The target was a toxin from Coriobacteriales.

Target sequence: MVKVHDRVTKRHPELSVAGIRRAWDNRVAMALRETSEQDFYIAIGFDDRGRELEMVSVVEDDGTILIFHAMTPPSKKTLFELGIRGGSR

Starting nanobody binder, numbered sequentially along the chain: QVQLVESGGGLVQPGGSLRLSCVASGFTSNTYKTNWFRQAPGKEREFVAGVNSQTGKTYYADSVKGRFTVSRDDAKNTVYLQMNSLKPEDTGVYYCKRLDILRMFLLWGQGTQVTVSS

Predicted structure:
Amino acid sequence: MVKVHDRVTKRHPELSVAGIRRAWDNRVAMALRETSEQDFYIAIGFDDRGRELEMVSVVEDDGTILIFHAMTPPSKKTLFELGIRGGSR
Amino acid sequence: QVQLVESGGGLVQPGGSLRLSCVASGFTSNTYKTNWFRQAPGKEREFVAGVNSQTGKTYYADSVKGRFTVSRDDAKNTVYLQMNSLKPEDTGVYYCKRLDILRMFLLWGQGTQVTVSS
């Protein structure tokens, strides 16, 4: 199950839950952002208007995938983490 | 069906050692993250250590760094936790959690008891 946290569309009212879910379901890039205690998925996909979204999600203990961050355009940090912009910079 | 089973717990004196095993059975992939957690009575589960199978990168809670080592044997679908210099505060039920990275599928084991006492 994939859910979008309510704060995402409140902070980014130009994005819709349906558009974010579409971008997530059709991810063009994804990687695991690892920490000592929690792992997050960082992904890029395109919403229903063709906007490139960065998304961050977590798999909860019940198997729910919770998207708690989405924005457009993707940040430089996200592009670096996904290997889209190499480490030469 | 994928299952995780922890083993290797027991009673040990302070300063002793134990090696825990987390065995995955059923359908598995070679792209996973396995984390160890522990829970003492009346407390929340806390992170202990983890490993990413693709990168080989390992992670440790500050309270166990230098004493615990996580390792893998992919031929046996097993992740180990070597626990050295054990202290009474290491007592608890140790759980492994395995994330299939590509499938976004999460499993918990049932836990194994570790007791460090004189």
């Amino acid at each position: 199950m994939v859910k979008v946290h309510d704060r995402v569309t409140k902070r980014h009212p130009e994005l819709s839950v349906a558009g974010i879910r579409r971008a997530w379901d059709n991810r063009v890039a994804m990687a695991l952002r690892e920490t000592s205690e929690q792992d997050f998925y960082i992904a890029i996909g395109f919403d229903d208007r063709g906007r490139e979204l960065e998304m961050v999600s977590v798999v909860e203990d019940d198997g729910t995938i919770l998207i708690f961050h989405a924005m457009t355009p993707p940040s430089k940090k996200t592009l670096f983490e996904l290997g889209i912009r190499g480490g030469s910079r | 069906q994928v299952q995780l089973v922890e083993s290797g717990g027991g009673l040990v004196q302070p300063g002793g050692s134990l090696r825990l095993s987390c065995v995955a059975s059923g359908f598995t992939s070679n792209t996973y993250k396995t984390n160890w957690f522990r829970q003492a009575p009346g407390k929340e589960r806390e992170f202990v250590a983890g490993v990413n199978s693709q990168t080989g990168k390992t992670y440790y809670a500050d309270s166990v760094k230098g004493r615990f080592t996580v390792s893998r044997d992919d031929a046996k679908n097993t992740v180990y936790l070597q626990m050295n210099s054990l202290k009474p505060e290491d007592t608890g039920v140790y759980y492994c959690k395995r994330l299939d990275i590509l499938r976004m599928f999460l499993l918990w084991g049932q836990g194994t008891q570790v007791t460090v006492s004189s």

All structures and binding outcomes described here were computed predictions, and none was measured.

## Design 1: position 102

The change p.Leu102Pro, in the binder's CDR3 loop, scored above the starting sequence. Leucine had made no consistent contact, and proline only grazed target Met30, so contacts explained little. Proline restricts the backbone and may have steadied the loop. This design became the parent sequence.

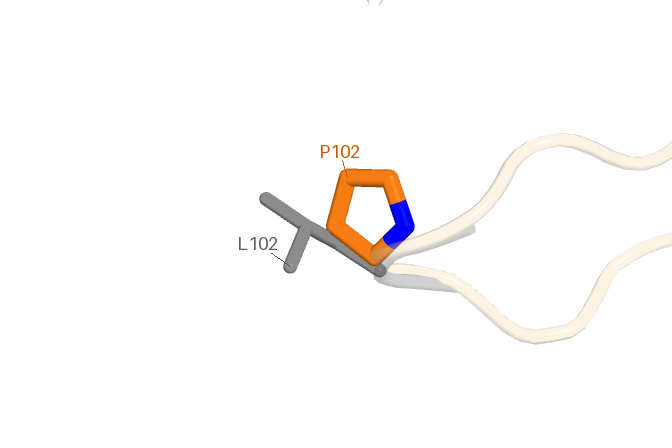
The p.Leu102Pro site, with the old side chain gray and the new one orange; target residues, blue in other close-ups, are too distant to appear. Throughout, dashed lines are the polar contacts of just the one model drawn; the text follows the consensus of the predictions, so the two can differ.

## Design 2: position 52

With p.Asn52Glu in CDR2, the modelled interaction became much weaker. Asparagine had rested against target Glu34 and hydrogen-bonded to it, whereas the variant could not be placed reliably on the target. Glutamate removed a hydrogen-bond donor and probably brought two negative charges together. The change was discarded.

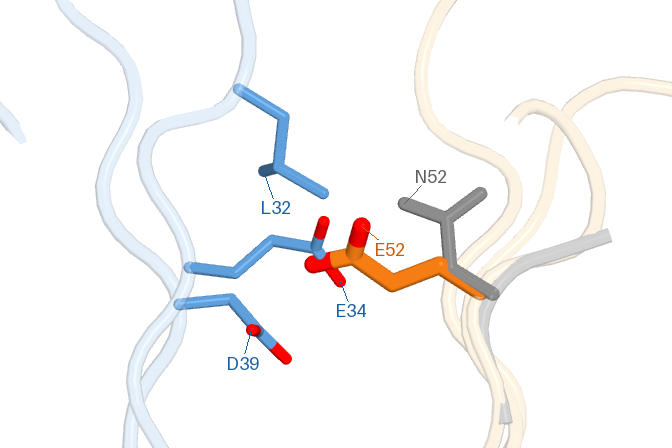
The p.Asn52Glu variant laid onto the parent pose, near target Leu32, Glu34 and Asp39.

## Design 3: position 106

The CDR3 change p.Leu106Tyr was expected to hurt binding. Tyrosine kept leucine's contact with target Val59, reached Glu60, and formed hydrogen bonds to Asp61 and the Glu60 backbone, while binder Leu99 gained target Leu32. However, binder Phe47 lost target Ser36 and Glu37, and binder Tyr59 lost target Thr35. The larger ring may have shifted the binder, costing more elsewhere than it gained locally. Leucine was retained.

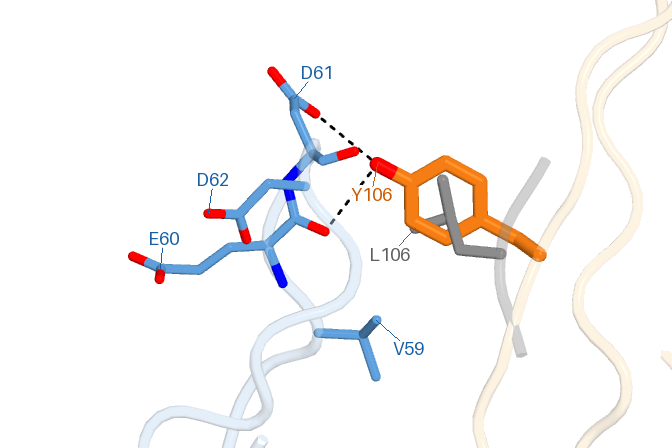
The p.Leu106Tyr site beside target Val59, Glu60, Asp61 and Asp62.

## Design 4: positions 59, 101 and 106

Combining p.Tyr59Asp, p.Ile101Tyr and p.Leu106Phe gave a design that scored far below the parent sequence. Binder Tyr59 had hydrogen-bonded to target Glu34 and lain along Glu34 to Ser36, while binder Ile101 and Leu106 had met target Leu32 and Val59, respectively. No dependable complex emerged. Aspartate near an acidic loop and bulkier rings in CDR3 were both plausible causes.

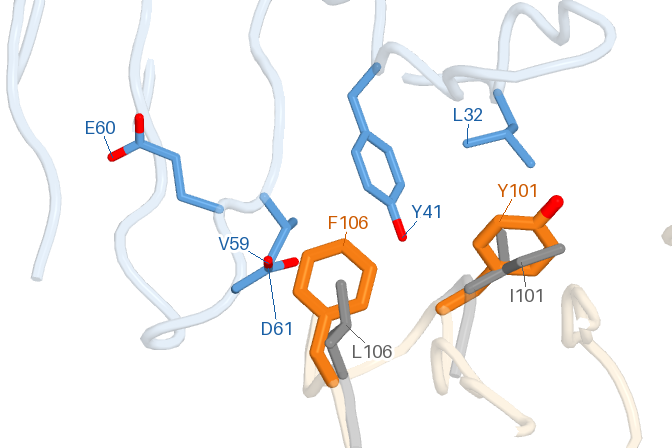
The p.Ile101Tyr and p.Leu106Phe changes laid onto the parent pose, near target Leu32, Tyr41 and Val59.

## Design 5: positions 101, 102 and 104

Together, p.Ile101Phe, p.Pro102Met and p.Met104Val greatly weakened the modelled interaction, leaving the binder's placement uncertain. Binder Met104 had occupied a hydrophobic patch formed by target Trp24, Met30, Tyr41 and Ile65. Valine may have been too short to cover it, but the same design removed the proline and put a ring beside target Leu32, so the effects could not be separated.

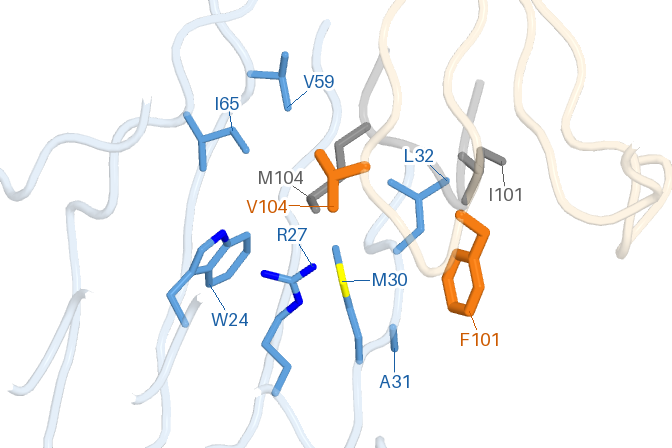
The p.Met104Val and p.Ile101Phe sites with target Trp24, Met30, Leu32 and Ile65.

## Design 6: positions 33, 35 and 99

A design carrying p.Lys33Ala, p.Asn35Lys and p.Leu99Phe scored far below the parent sequence and had no trustworthy bound arrangement. In CDR1, Lys33 had formed salt bridges with target Glu34 and Asp39, and binder Asn35 had brushed the latter. Binder Leu99 had leaned on target Tyr41. Lost charge pairing or crowding by phenylalanine could have contributed, and the new lysine evidently did not compensate.

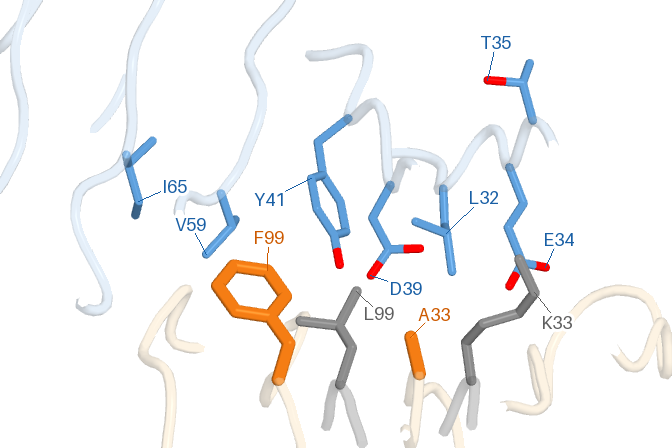
The p.Leu99Phe and p.Lys33Ala sites with target Glu34, Asp39 and Tyr41.

## Design 7: positions 52, 102 and 106

The changes p.Asn52Arg, p.Pro102Phe and p.Leu106Ser were expected to hurt binding severely. They replaced a compact partner for target Glu34, the proline near target Met30 and the nonpolar cover for target Val59. The new contacts could not be established. Although arginine complements glutamate in charge, that was not enough in this combination.

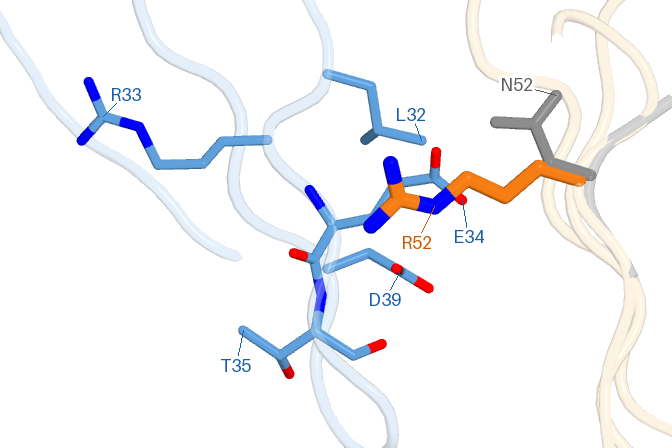
The p.Asn52Arg change laid onto the parent pose, near target Arg33, Glu34 and Asp39.

## Design 8: position 101

On its own, p.Ile101Tyr made the modelled interaction much weaker. Isoleucine had contacted target Leu32 and shared a backbone hydrogen bond with target Tyr41. Tyrosine touched both, plus Met30, but lost that bond. Elsewhere, the binder gained contacts with target Arg27, Leu32 and Val59, while its Phe47 left target Glu37 and its Trp108 stopped hydrogen-bonding to target Asp61. The ring apparently bought wider contact at the expense of alignment.

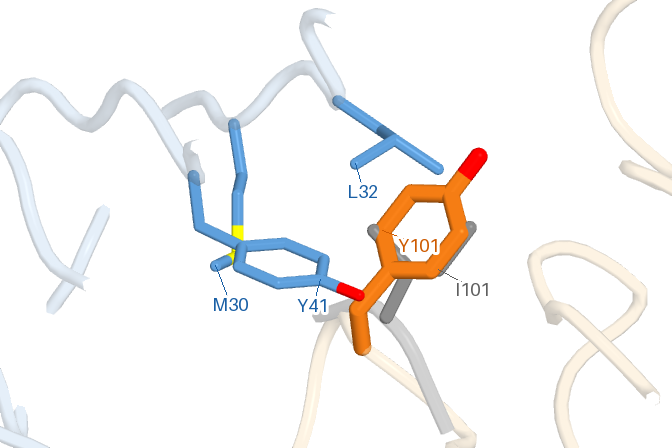
The p.Ile101Tyr site with target Met30, Leu32 and Tyr41, the parent binder laid onto the new pose.

## Design 9: positions 101, 104 and 106

With p.Ile101Leu, p.Met104Pro and p.Leu106Ile, the binder scored far below the parent sequence and found no well-defined position. All three sites stayed nonpolar, so hydrophobicity alone did not secure their contacts with target Leu32, the Trp24 patch and Val59. Proline could have distorted CDR3, although altered branching at the other two sites might also have mattered.

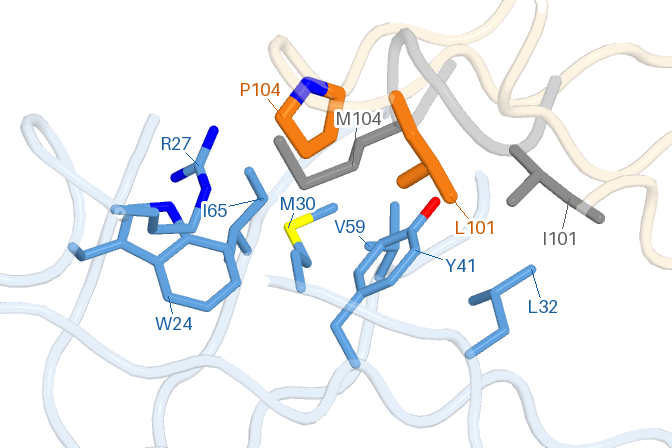
The p.Met104Pro and p.Ile101Leu sites with target Trp24, Met30, Leu32 and Tyr41.

## Design 10: positions 100, 104 and 106

The modelled interaction weakened sharply with p.Asp100Leu, p.Met104Leu and p.Leu106Ile. Binder Asp100 had only skimmed target Tyr41, whereas the other two residues had covered the target's hydrophobic patch and Val59. Aspartate may have supported the loop's shape, or the two conservative replacements may have fitted poorly. Without a reliable complex, the cause remained open.

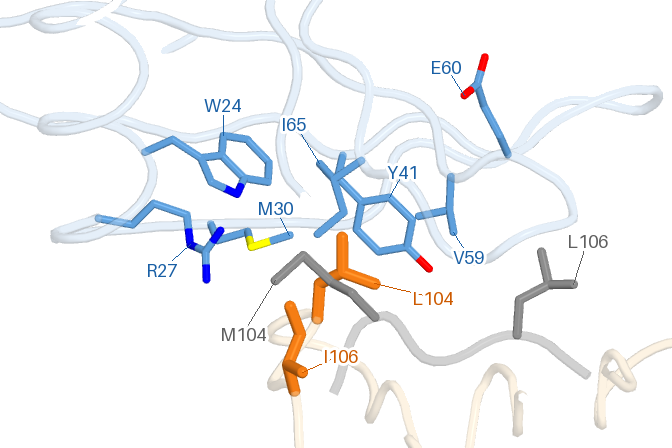
The p.Met104Leu and p.Leu106Ile sites with target Trp24, Tyr41, Val59 and Ile65.

## Design 11: position 104

The single change p.Met104Thr scored below the parent sequence. Threonine still reached target Met30 and Tyr41, but no longer Trp24 or Ile65. Binder Leu99 gained target Leu32, while binder Phe47 and Tyr59 lost contacts along target Thr35 to Glu37. A short, partly polar side chain probably filled the hydrophobic patch incompletely.

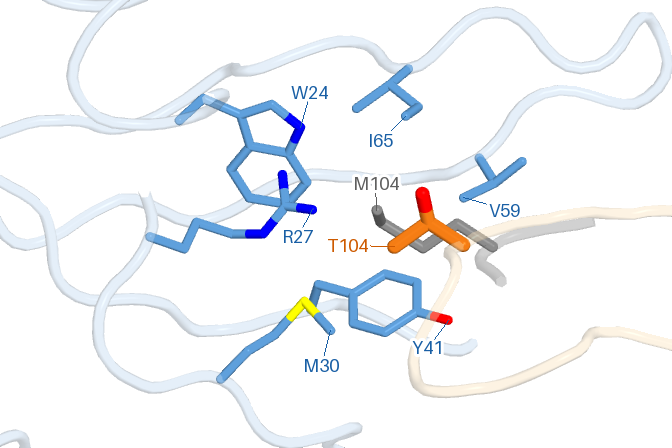
The p.Met104Thr site among target Trp24, Met30, Tyr41 and Ile65.

## Design 12: position 99

Introducing p.Leu99Ser was expected to hurt binding greatly. Leucine had sat against the ring of target Tyr41, and with serine no convincing complex was predicted. A small hydroxyl-bearing side chain offers little nonpolar surface, so the result suggested that leucine's bulk supported this contact, the shape of CDR3, or both.

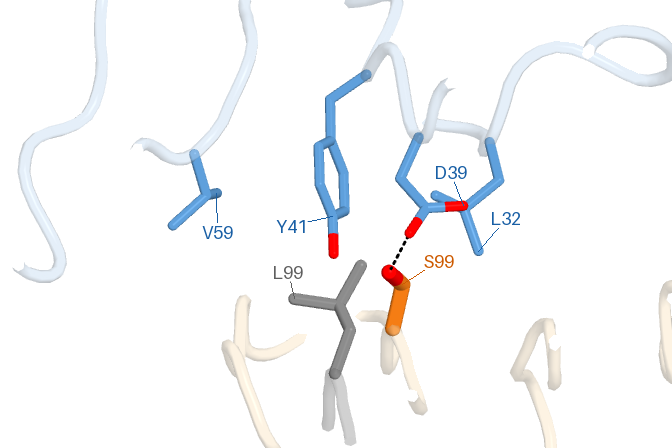
The p.Leu99Ser site near target Leu32, Asp39, Tyr41 and Val59.

## Design 13: position 101

The p.Ile101Met design scored far below the parent sequence. Its placement was too uncertain to tell whether the contact with target Leu32 or the backbone bond with target Tyr41 survived. Methionine is nonpolar but flexible and unbranched. Taken with design 8, this implied that the site depended on isoleucine's compact shape.

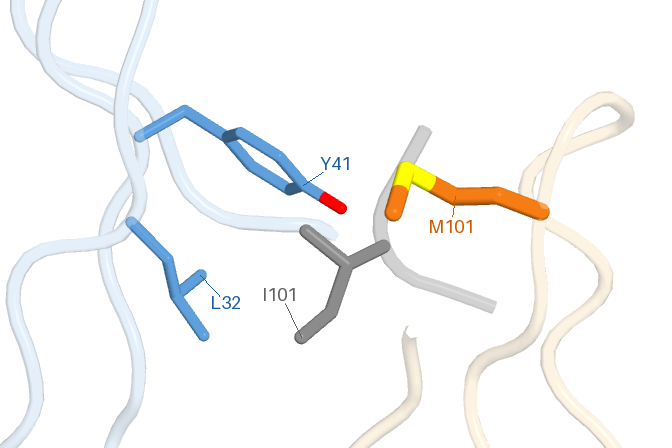
The p.Ile101Met variant laid onto the parent pose, beside target Leu32 and Tyr41.

## Design 14: positions 52, 102 and 104

After p.Asn52Ser, p.Pro102Leu and p.Met104Pro, the modelled interaction was much weaker, with no clear binding geometry. The changes altered a partner of target Glu34, reversed design 1 and removed methionine from the target's hydrophobic patch. Binder Pro104, shared with design 9, was a reasonable suspect, but neither design isolated it.

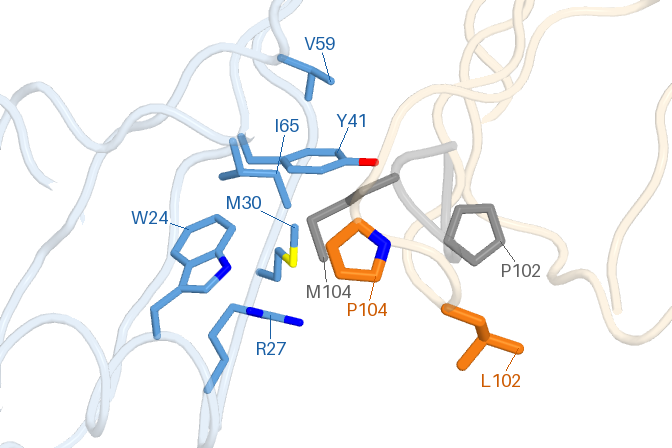
The p.Met104Pro and p.Pro102Leu sites with target Trp24, Arg27, Met30 and Tyr41.

## Design 15: position 33

The CDR1 change p.Lys33Arg was expected to help binding. Arginine kept the salt bridge to target Asp39 and exchanged the one to Glu34 for hydrogen bonds to the backbone of Thr35 and Ser36. Its broad guanidinium group, rich in donors, probably suited this loop. Binder Thr55 now hydrogen-bonded to target Glu34 and binder Asn35 to the backbone of target Glu37, although binder Trp108 lost its bond to target Asp61. This design, which retained Pro102, became the parent sequence.

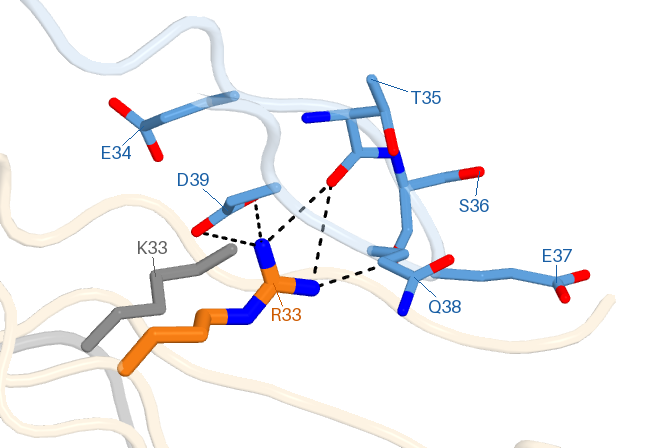
The p.Lys33Arg site beside target residues Glu34 to Asp39.

## Design 16: positions 33, 101 and 106

The combination of p.Arg33Ser, p.Ile101Val and p.Leu106Gly scored far below the new parent sequence and could not be positioned with confidence. Each side chain shrank. Serine could not reproduce the salt bridge to target Asp39, valine offered less surface to target Leu32, and glycine left no side chain for target Val59 and Asp61. Any of these losses could have contributed.

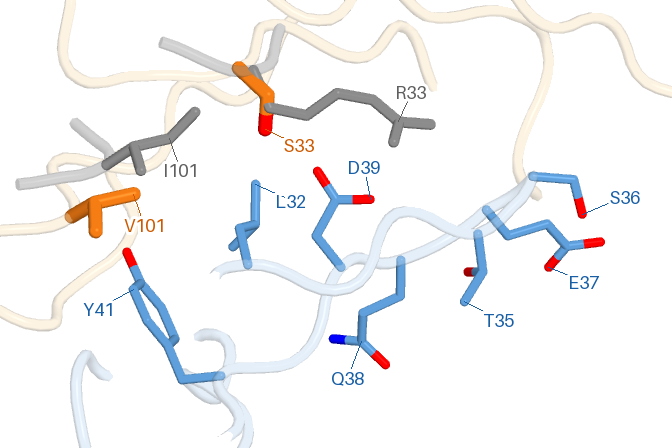
The p.Arg33Ser and p.Ile101Val changes laid onto the parent pose, near target Leu32, Ser36, Asp39 and Tyr41.

## Design 17: position 97

At the base of CDR3, p.Lys97Gly weakened the modelled interaction drastically. Lysine had formed a salt bridge with target Asp61, and no credible bound structure remained without it. Glycine removes the charge and also loosens the backbone, so either effect might have been responsible.

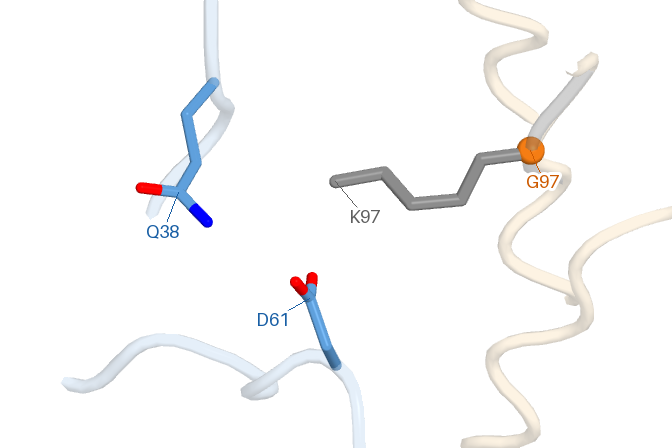
The p.Lys97Gly variant laid onto the parent pose, near target Gln38 and Asp61.

## Design 18: positions 57, 59 and 101

Jointly, p.Lys57Asn, p.Tyr59Trp and p.Ile101Val were expected to hurt binding badly, and the resulting contacts were unresolved. Binder Lys57 had made only glancing contact with target Glu34, whereas binder Tyr59 had hydrogen-bonded to it. Tryptophan is larger and lacks tyrosine's hydroxyl, which offered one explanation. A shorter valine against target Leu32 offered another.

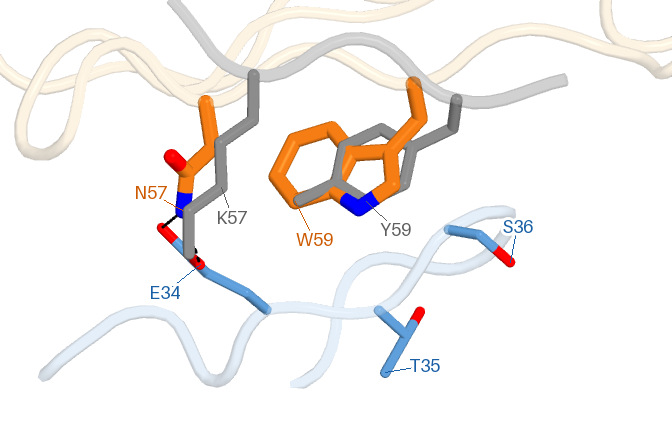
The p.Tyr59Trp and p.Lys57Asn sites with target Glu34, Thr35 and Ser36.

## Design 19: positions 52, 57 and 104

A design with p.Asn52Ser, p.Lys57Asn and p.Met104Ile scored above the parent sequence. Serine preserved the hydrogen bond to target Glu34, though not the packing, and binder Asn57 remained peripheral. Isoleucine, unlike threonine, maintained contact with target Trp24, Met30, Tyr41 and Ile65, perhaps with less flexibility than methionine. Binder Leu99 lost target Val59, and binder Leu106 lost target Asp61. The contacts did not explain the gain, and no single change could be credited. All three were kept.

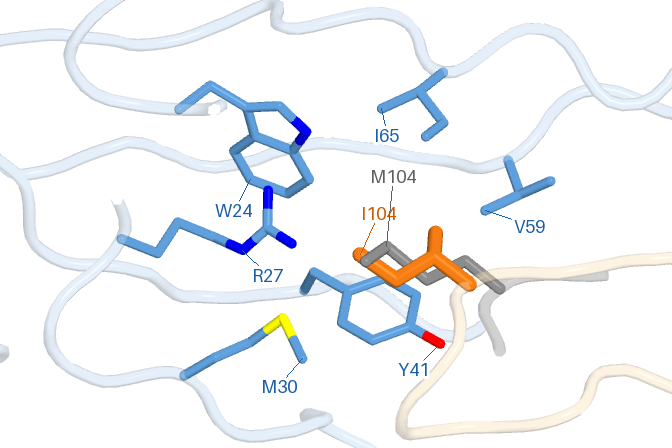
The p.Met104Ile site among target Trp24, Met30, Tyr41 and Ile65.

## What the predictions favored

Design 19 was the best overall. Carrying p.Lys33Arg, p.Asn52Ser, p.Lys57Asn, p.Leu102Pro and p.Met104Ile, it scored far above the starting sequence and had a confidently predicted interface.

Final sequence: QVQLVESGGGLVQPGGSLRLSCVASGFTSNTYRTNWFRQAPGKEREFVAGVSSQTGNTYYADSVKGRFTVSRDDAKNTVYLQMNSLKPEDTGVYYCKRLDIPRIFLLWGQGTQVTVSS

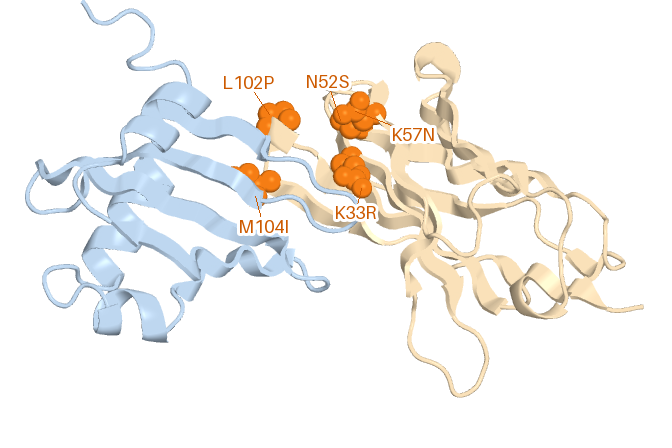
The final complex, with the target pale blue, the binder pale orange and side chains differing from the start as orange spheres.

Along the target's acidic loop, Glu34 to Asp39, the predictions favored hydrogen-bond donors and well-placed positive charge. Binder Arg33 engaged both target Asp39 and the loop backbone, while the hydroxyl-bearing binder residues Ser52, Thr55 and Tyr59 surrounded target Glu34. Binder Asn35 and Phe47 met the same loop. At target Asp61, the binder supplied the charge of Lys97 and the ring of Trp108.

Across the target's nonpolar surface, the predictions favored medium-sized aliphatic side chains in CDR3: Leu99 against target Tyr41, Ile101 against target Leu32, Ile104 or Met104 in the patch around target Trp24, and Leu106 against target Val59. Binder Pro102 probably helped by shaping this loop.

Single changes argued against an acid at binder position 52, small polar residues at 99 or 104, tyrosine at 101 or 106, methionine at 101 and glycine at 97. Added local contacts were a poor guide when a larger side chain disturbed the rest of the modelled interface.